# Side-chain swaps in a minibinder against an ArnR1-like winged helix protein

The target is an ArnR1-like winged helix-turn-helix domain-containing protein from Nitrososphaerota: MRTRDKYDIFSDILKAAGRRNVGSTIAEVTKEASLNPEQAKELIIDMLEIGLLEFNKEKTLKTTTKGWQFVRIYENLSEFIPISSKIDHMSVGAI

The starting design is an 86-residue minibinder: MTEREREIVDRSLDLAMLYIDHKDPIPKLSSEELERLFEEAERLKSELKKLGLMDEVREIVKELKDDGVEKYYEYKRRRGLGGESQ

The two are predicted to dock like this:
């Protein structure tokens, strides 16, 4: 199982929601972001509250302009950050 | 490492810690704040690539990510860089 931090998961949700021109169902986003249903529900509610996602009139999820701005920043910052660490055993080195 | 190089690295670490610190409000920033953050991230990335320091920054971030945000702030304080943030 891949361990993602919260921002990795936000980005995956935003990309999944924005993949379809007409919006995406919660079930589609949950599957495409590789989440369990309870995890997806909690995160989607948070993301709706802070304006990264919105519901359209068809009860599908769409990624807002702010949501796409977050994806841009996440992808830029990910170049500084090791993204796909499944096991993180590194100790503090000399800094 | 020159003072300019150290400054670029330290600012890059500050940006990385905004991402790593789950208490930090990146998703809650305004669109204008997000745009400014993106522009700074792009600038720092360009500078790091010109200086050949991308890998050094990534290794430091990897170590700090393992030990948590609290260790990073302690590190900054000991270096005398932990004054008031901008």
């Amino acid at each position: 199982m891949r361990t993602r931090d919260k921002y990795d998961i936000f980005s995956d949700i935003l990309k999944a929601a924005g993949r379809r021109n007409v919006g995406s169902t919660i079930a589609e986003v949950t599957k495409e972001a590789s989440l369990n249903p309870e995890q997806a529900k909690e995160l989607i509610i948070d993301m709706l509250e802070i304006g990264l996602l919105e519901f359209n009139k068809e009860k599908t999820l769409k990624t807002t302009t702010k949501g796409w701005q977050f994806v841009r920043i996440y992808e830029n910052l990910s170049e500084f950050i090791p993204i796909s660490s499944k096991i993180d055993h590194m100790s503090v080195g000399a800094i | 490492m020159t003072e300019r190089e150290r400054e670029i690295v330290d600012r890059s670490l500050d940006l990385a810690m905004l991402y790593i610190d789950h208490k930090d409000p990146i998703p809650k920033l305004s669109s204008e704040e997000l745009e400014r953050l993106f522009e700074e991230a792009e600038r720092l990335k360009s500078e790091l690539k010109k200086l050949g320091l991308m890998d050094e920054v990534r290794e430091i971030v990897k170590e700090l990510k393992d030990d948590g945000v609290e260790k990073y702030y302690e590190y900054k304080r000991r270096r005398g860089l932990g004054g008031e943030s901008q």

The site is largely helical. The target offers hydrophobic side chains, including Tyr7, Phe70, Ile73, Leu77 and Phe80, alongside charged ones such as Asp5, Asp8, Arg72 and Glu79. The binder meets them with three helices and the loop following its first helix. All structures and binding effects here are predicted from computer models rather than measured.

## Candidate 1: I26L

Binder Ile26, in the loop, rests against target Tyr7 and Phe70. I26L is predicted to make an essentially unchanged binder, so it is set aside. Leucine keeps both partners, suggesting that either isomer can cover these rings.

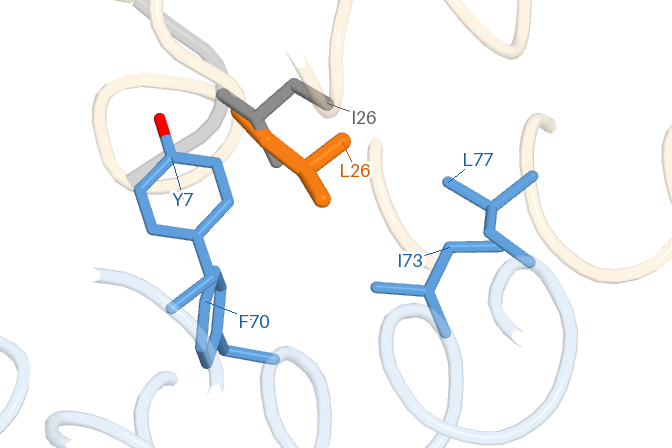
I26L near target Tyr7 and Phe70, with the old side chain gray, the new one orange and target residues blue. Throughout, dashed lines are the polar contacts of just the one model drawn; the discussion ignores those that don't recur across predictions.

## Candidate 2: F38L and E63D

Binder Phe38 lies against target Arg72, Ile73 and Asn76, while binder Glu63 has no lasting target contact. Predicted binding is about the same, and neither swap is kept. Leu38 gives up Asn76 but holds the other two, so a ring may be optional here. Asp63 stays off the interface.

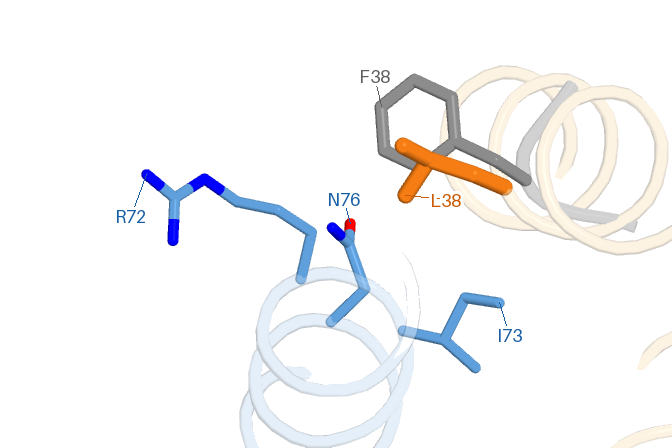
F38L beside target Arg72, Ile73 and Asn76.

## Candidate 3: I26L and K28L

Binder Ile26 touches target Tyr7 and Phe70, and its loop neighbor Lys28 touches target Ile50. The pair appears to boost modelled binding, giving a new best design so far.

Both leucines keep those partners, and Leu26 adds a backbone hydrogen bond to Tyr7. Since I26L alone is neutral, the gain points to K28L or the combination. Leucine may suit the hydrophobic Ile50 in this setting.

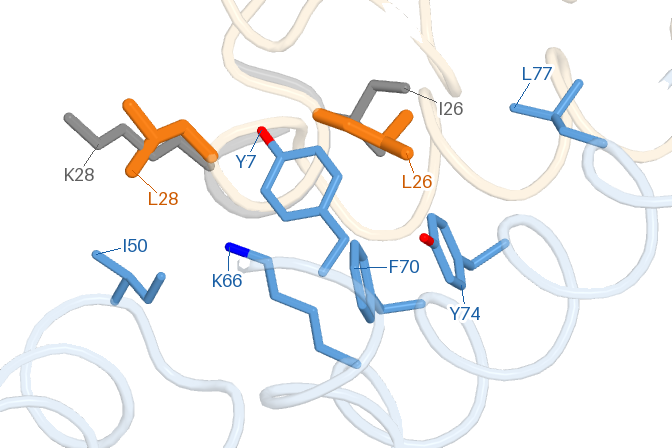
I26L and K28L with target Tyr7, Ile50 and Phe70.

## Candidate 4: L29E

Binder Leu29 hydrogen-bonds through its backbone to target Lys66. L29E makes predicted binding far weaker and is dropped. The model no longer places the binder reliably. Glutamate could make the same backbone bond, so perhaps the leucine side chain helps shape the loop.

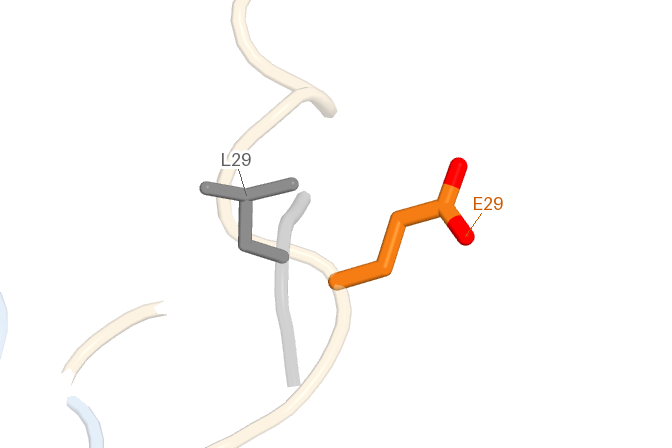
L29E, with no target residue close enough to draw.

## Candidate 5: H22W and K62L

Binder His22 hydrogen-bonds to target Asp5 and leans on Tyr7, while binder Lys62 touches target Pro82. The prediction is a probable impairment, so both are discarded. Trp22 keeps Tyr7 but loses the Asp5 bond, and Leu62 still reaches Pro82. The missing polar contact is a plausible cause, though the swaps are not separated.

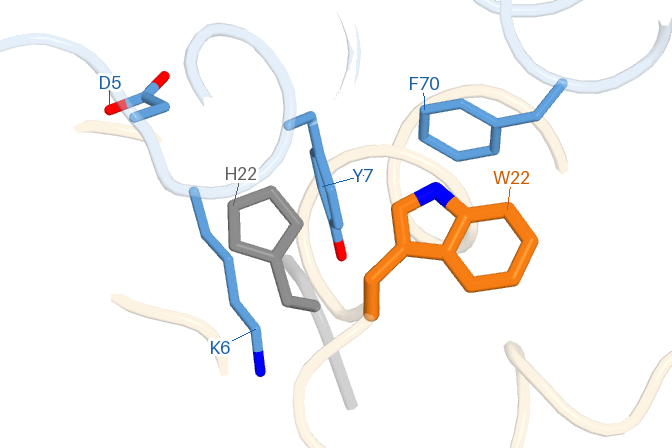
H22W near target Asp5, Lys6 and Tyr7.

## Candidate 6: L37P and R58E

Binder Leu37 contacts target Ile73. Binder Arg58 hydrogen-bonds to the backbone of target Glu79 and lies against Phe80. Together the swaps make for a far worse predicted binder, with no dependable docked position, and are rejected. Proline could disrupt the binder's second helix, and glutamate puts a negative charge near Glu79. Either might be enough.

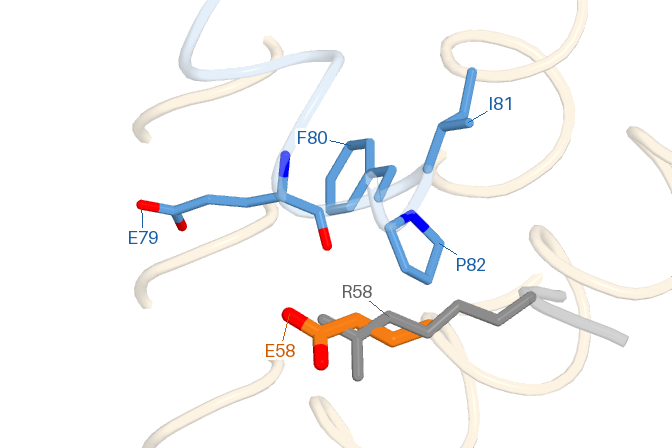
R58E near target Glu79, Phe80 and Pro82.

## Candidate 7: P25D

Binder Pro25 only grazes target Tyr7. Modelled binding is impaired by P25D, so proline stays. Asp25 finds no stable partner. Binder Lys23 gains contacts with target Asp5 and Tyr7, but binder His22 and Leu26 each lose an interaction with Tyr7. Proline's rigidity probably helps position the loop.

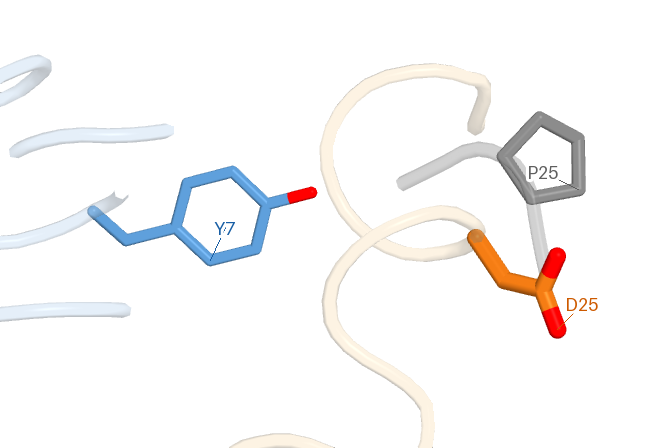
P25D next to target Tyr7.

## Candidate 8: H22L

Binder His22 supplies a hydrogen bond to target Asp5 and contact with Tyr7. H22L appears to compromise predicted binding severely and is not kept. No convincing complex emerges. Leucine's side chain cannot hydrogen-bond, and together with the tryptophan variant this suggests that a compact polar ring suits this charged edge.

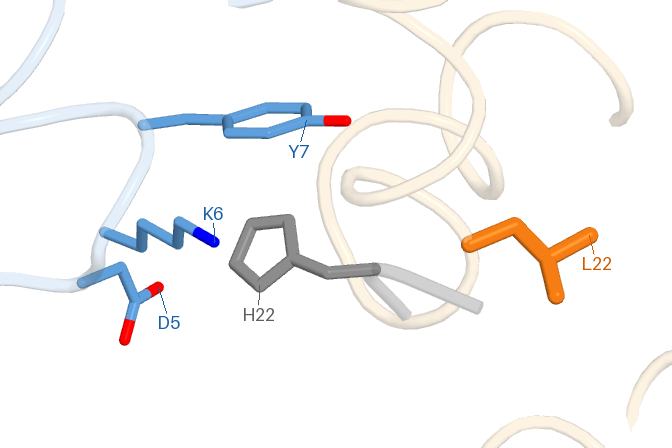
H22L beside target Asp5, Lys6 and Tyr7.

## Candidate 9: L26I and S31P

Binder Leu26 covers target Tyr7 and Phe70, and binder Ser31 hydrogen-bonds to target Gln69. The swaps make computed binding weaker, and both are dropped. Ile26 preserves the leucine's contacts, while Pro31 bonds to Gln69 through its backbone. Losing the serine hydroxyl may matter, but so may undoing the pairing of Leu26 with Leu28.

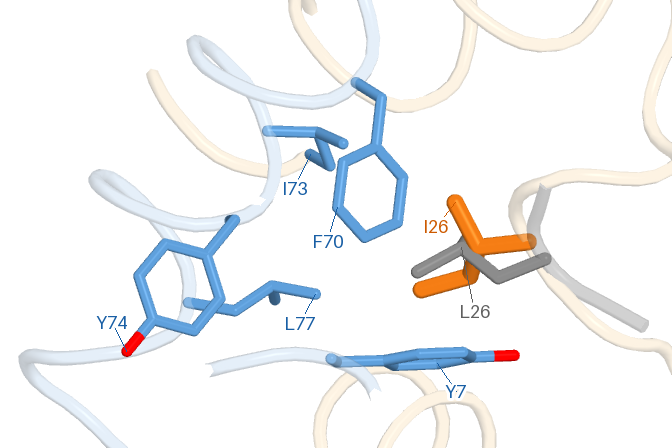
L26I near target Tyr7, Phe70 and Ile73.

## Candidate 10: Y19S

Binder Tyr19, on the first helix, lies against target Tyr74, Leu77, Ser78 and Ile81. The model calls Y19S a probable improvement, making this the best design so far.

Serine keeps only Tyr74 and Leu77. Elsewhere, binder Pro27 reaches target Ile50, and binder Lys45 gains a hydrogen bond to the backbone of target Asn76. Perhaps the rigid ring fits awkwardly and removing it lets the binder settle.

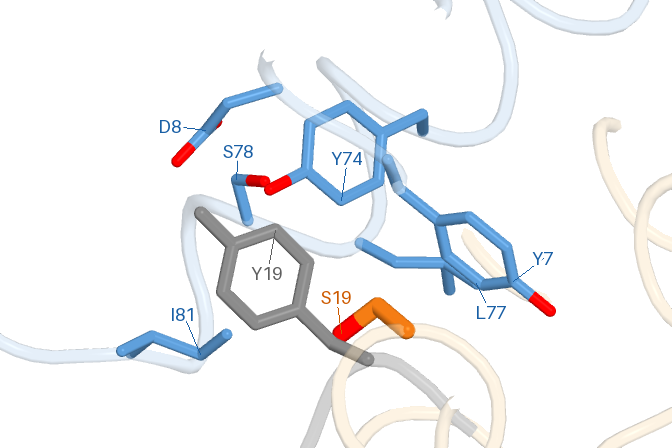
Y19S among target Tyr74, Leu77, Ser78 and Ile81.

## Candidate 11: D24M and L48Y

Binder Asp24 makes a backbone hydrogen bond to target Tyr7, and binder Leu48 touches target Phe80. The result is a far worse predicted binder, so neither swap survives. Met24 has no lasting contact. Tyr48 still meets Phe80, but binder Ser12 and Ala16 lose it. An altered loop, crowding around Phe80 or both could be responsible.

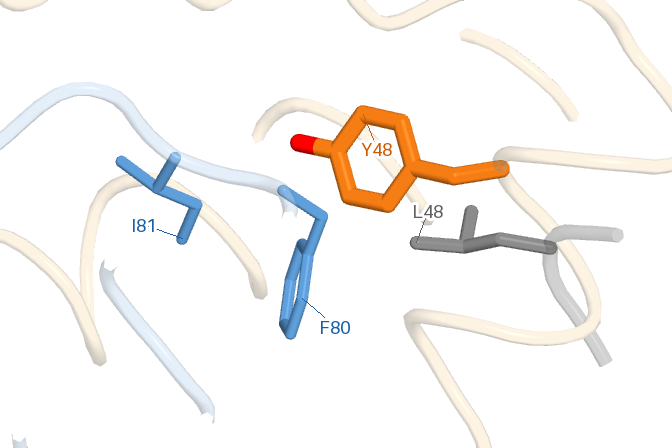
L48Y beside target Phe80 and Ile81.

## Candidate 12: K45R and M54H

Binder Lys45 hydrogen-bonds to target Asn76, forms a salt bridge with Glu79 and lies against Phe80, which binder Met54 also touches. Predicted binding is heavily impaired, and the pair is discarded.

Arg45 still rests on Glu79 and Phe80 but loses the hydrogen bonds and salt bridge, so matching the charge does not preserve the network. The more polar His54 leaves Phe80. Either loss could contribute.

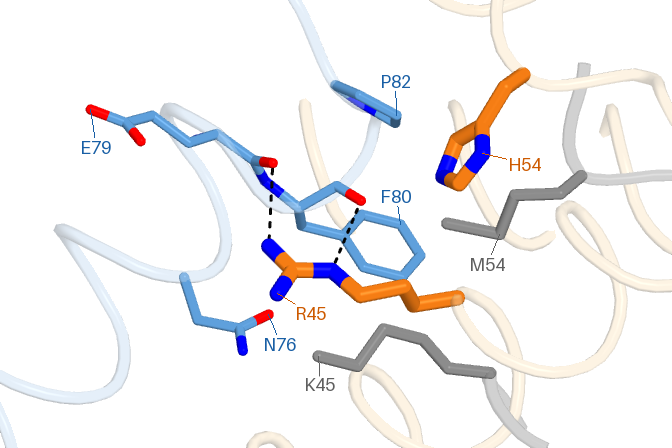
K45R and M54H near target Asn76, Glu79 and Phe80.

## Candidate 13: L15F and L18F

Binder Leu15 sits against target Leu77, while binder Leu18 just brushes Tyr7 and Leu77. The swaps appear to compromise modelled binding badly and are rejected. Phe15 keeps Leu77 and adds Phe80, but Phe18 has no stable partner. Binder Ser12 and Ala16 lose Phe80, and Ser19 loses target Tyr74, suggesting that the extra bulk shifts the first helix.

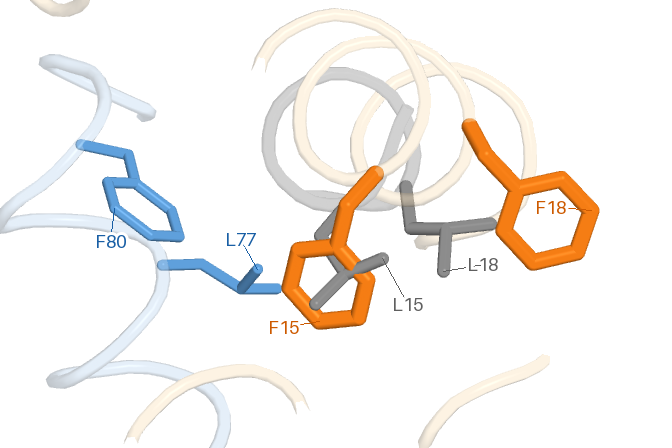
L15F and L18F near target Leu77 and Phe80, with the old binder laid onto the new pose.

## Candidate 14: S19R and L28K

Binder Ser19 touches target Tyr74 and Leu77, and binder Leu28 touches target Ile50. The pair makes predicted binding stronger and gives the new best design so far.

Arg19 forms salt bridges with target Asp5 and Asp8, hydrogen-bonds to Ser78, and lies along Tyr7, Tyr74, Leu77 and Ile81. Its flexible stem suits the hydrophobic surface, and its charged tip suits the acids. That makes it the likelier contributor, although neither swap is tested alone. The restored Lys28 keeps Ile50, so leucine is not required for that contact.

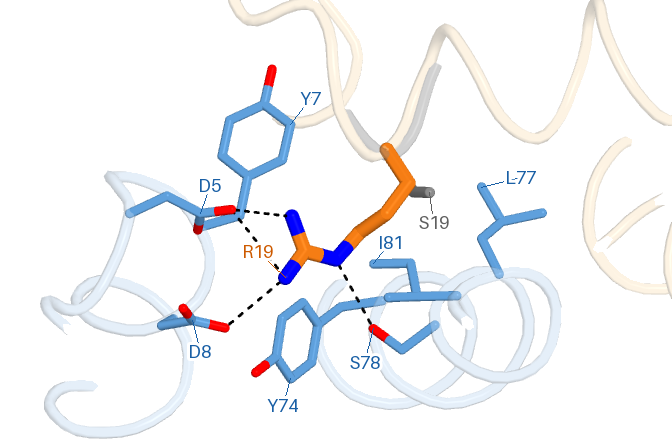
S19R among target Asp5, Asp8, Tyr74, Leu77 and Ser78.

## Candidate 15: E35W and L37V

Binder Glu35 forms a salt bridge with target Arg72, and binder Leu37 contacts target Ile73. The computed verdict is a probable impairment, and both are dropped. Trp35 gives up the charge pair without finding a replacement, while the shorter Val37 touches target Leu77 instead of Ile73. Both changes could loosen the second helix's hold.

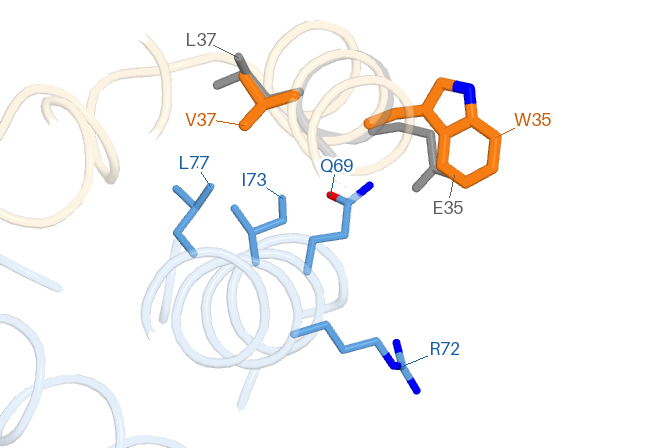
E35W and L37V near target Arg72, Ile73 and Leu77.

## Candidate 16: M54A and K65I

On the binder's third helix, Met54 touches target Phe80 and Lys65 touches target Ile81. These swaps make for a worse predicted binder and are not kept. Ala54 loses Phe80, as does binder Val57, and Ile65 only skims target Pro82. Both replacements are shorter, so lost reach is a reasonable explanation.

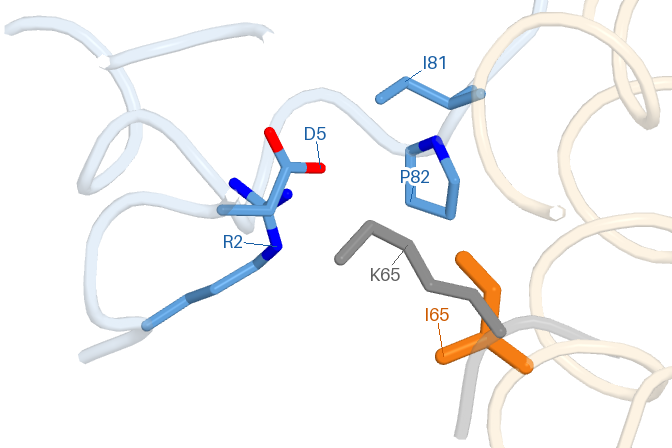
K65I near target Ile81 and Pro82.

## Candidate 17: K28E and A41E

Binder Lys28 rests on target Ile50, while binder Ala41 lightly brushes target Ile73, Asn76 and Leu77. Modelled binding is impaired, so both are set aside.

Glu28 keeps Ile50. Glu41 hydrogen-bonds to Asn76 and touches Leu77 and Phe80, but binder Lys45 loses its bond to the Asn76 backbone. Burying a charge beside hydrophobic residues may cost more than the new contacts return, though K28E could share the blame.

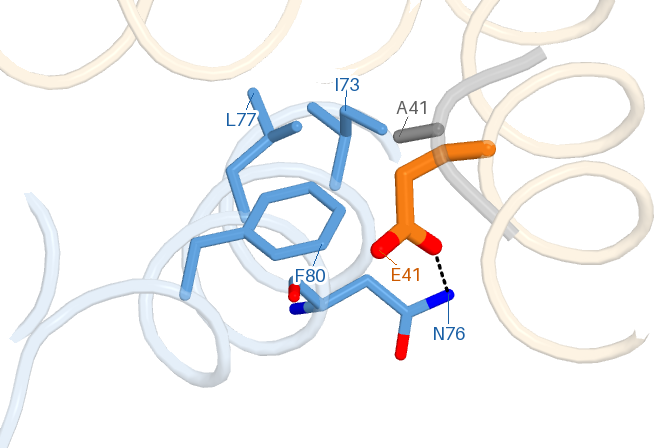
A41E among target Ile73, Asn76, Leu77 and Phe80.

## Candidate 18: E84S

Binder Glu84, near the C-terminus, has no lasting target contact. E84S appears neutral in the prediction and is not adopted. Serine also stays clear of the target, which probably explains the indifference.

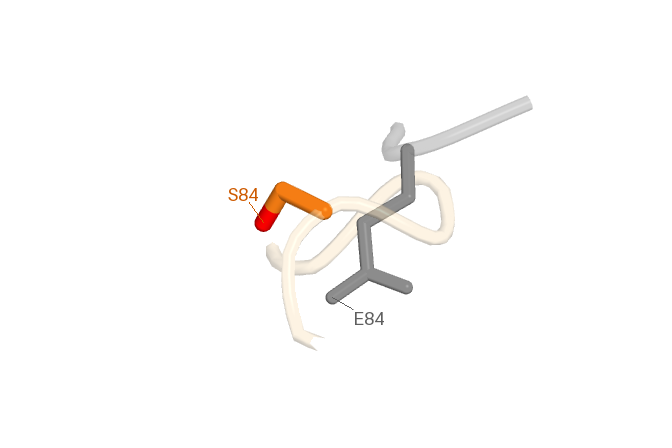
E84S with the old binder laid onto the new pose and no target residue close enough to draw.

## What this target wants from a binder

The overall best is candidate 14: MTEREREIVDRSLDLAMLRIDHKDPLPKLSSEELERLFEEAERLKSELKKLGLMDEVREIVKELKDDGVEKYYEYKRRRGLGGESQ

It differs from the start only by Y19R and I26L, yet is predicted to bind far better, with a confidently modelled interface.

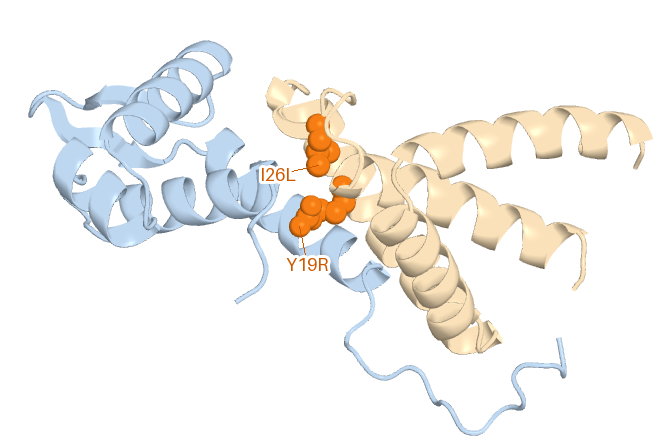
The whole final complex, with the target pale blue, the binder pale orange and side chains that differ from the start as orange spheres.

The predictions favor a long, positively charged side chain at binder position 19, crossing the target's hydrophobic surface to reach Asp5 and Asp8. In the binder loop, they favor histidine at 22, proline at 25, leucine at 29, and a branched hydrophobic residue at 26 over target Tyr7 and Phe70. Pro27, never swapped, shares that aromatic patch, and either lysine or leucine at 28 can meet target Ile50.

Along the helices, the favored design puts aliphatic side chains at binder positions 15, 37 and 54, against target Leu77, Ile73 and Phe80 respectively. Its polar links run from binder Ser31 to target Gln69, Glu35 to Arg72, Lys45 to Asn76 and Glu79, and Arg58 to the Glu79 backbone. Support for these comes from paired swaps, so their individual importance is uncertain.

With the same caution, the predictions argue against added aromatic bulk at binder positions 15, 18 and 48, proline within the second helix, shorter side chains at 54 and 65, and glutamate at 41 or 58. The clearest warnings come from single swaps in the loop, where Leu22, Asp25 and Glu29 each weaken predicted binding.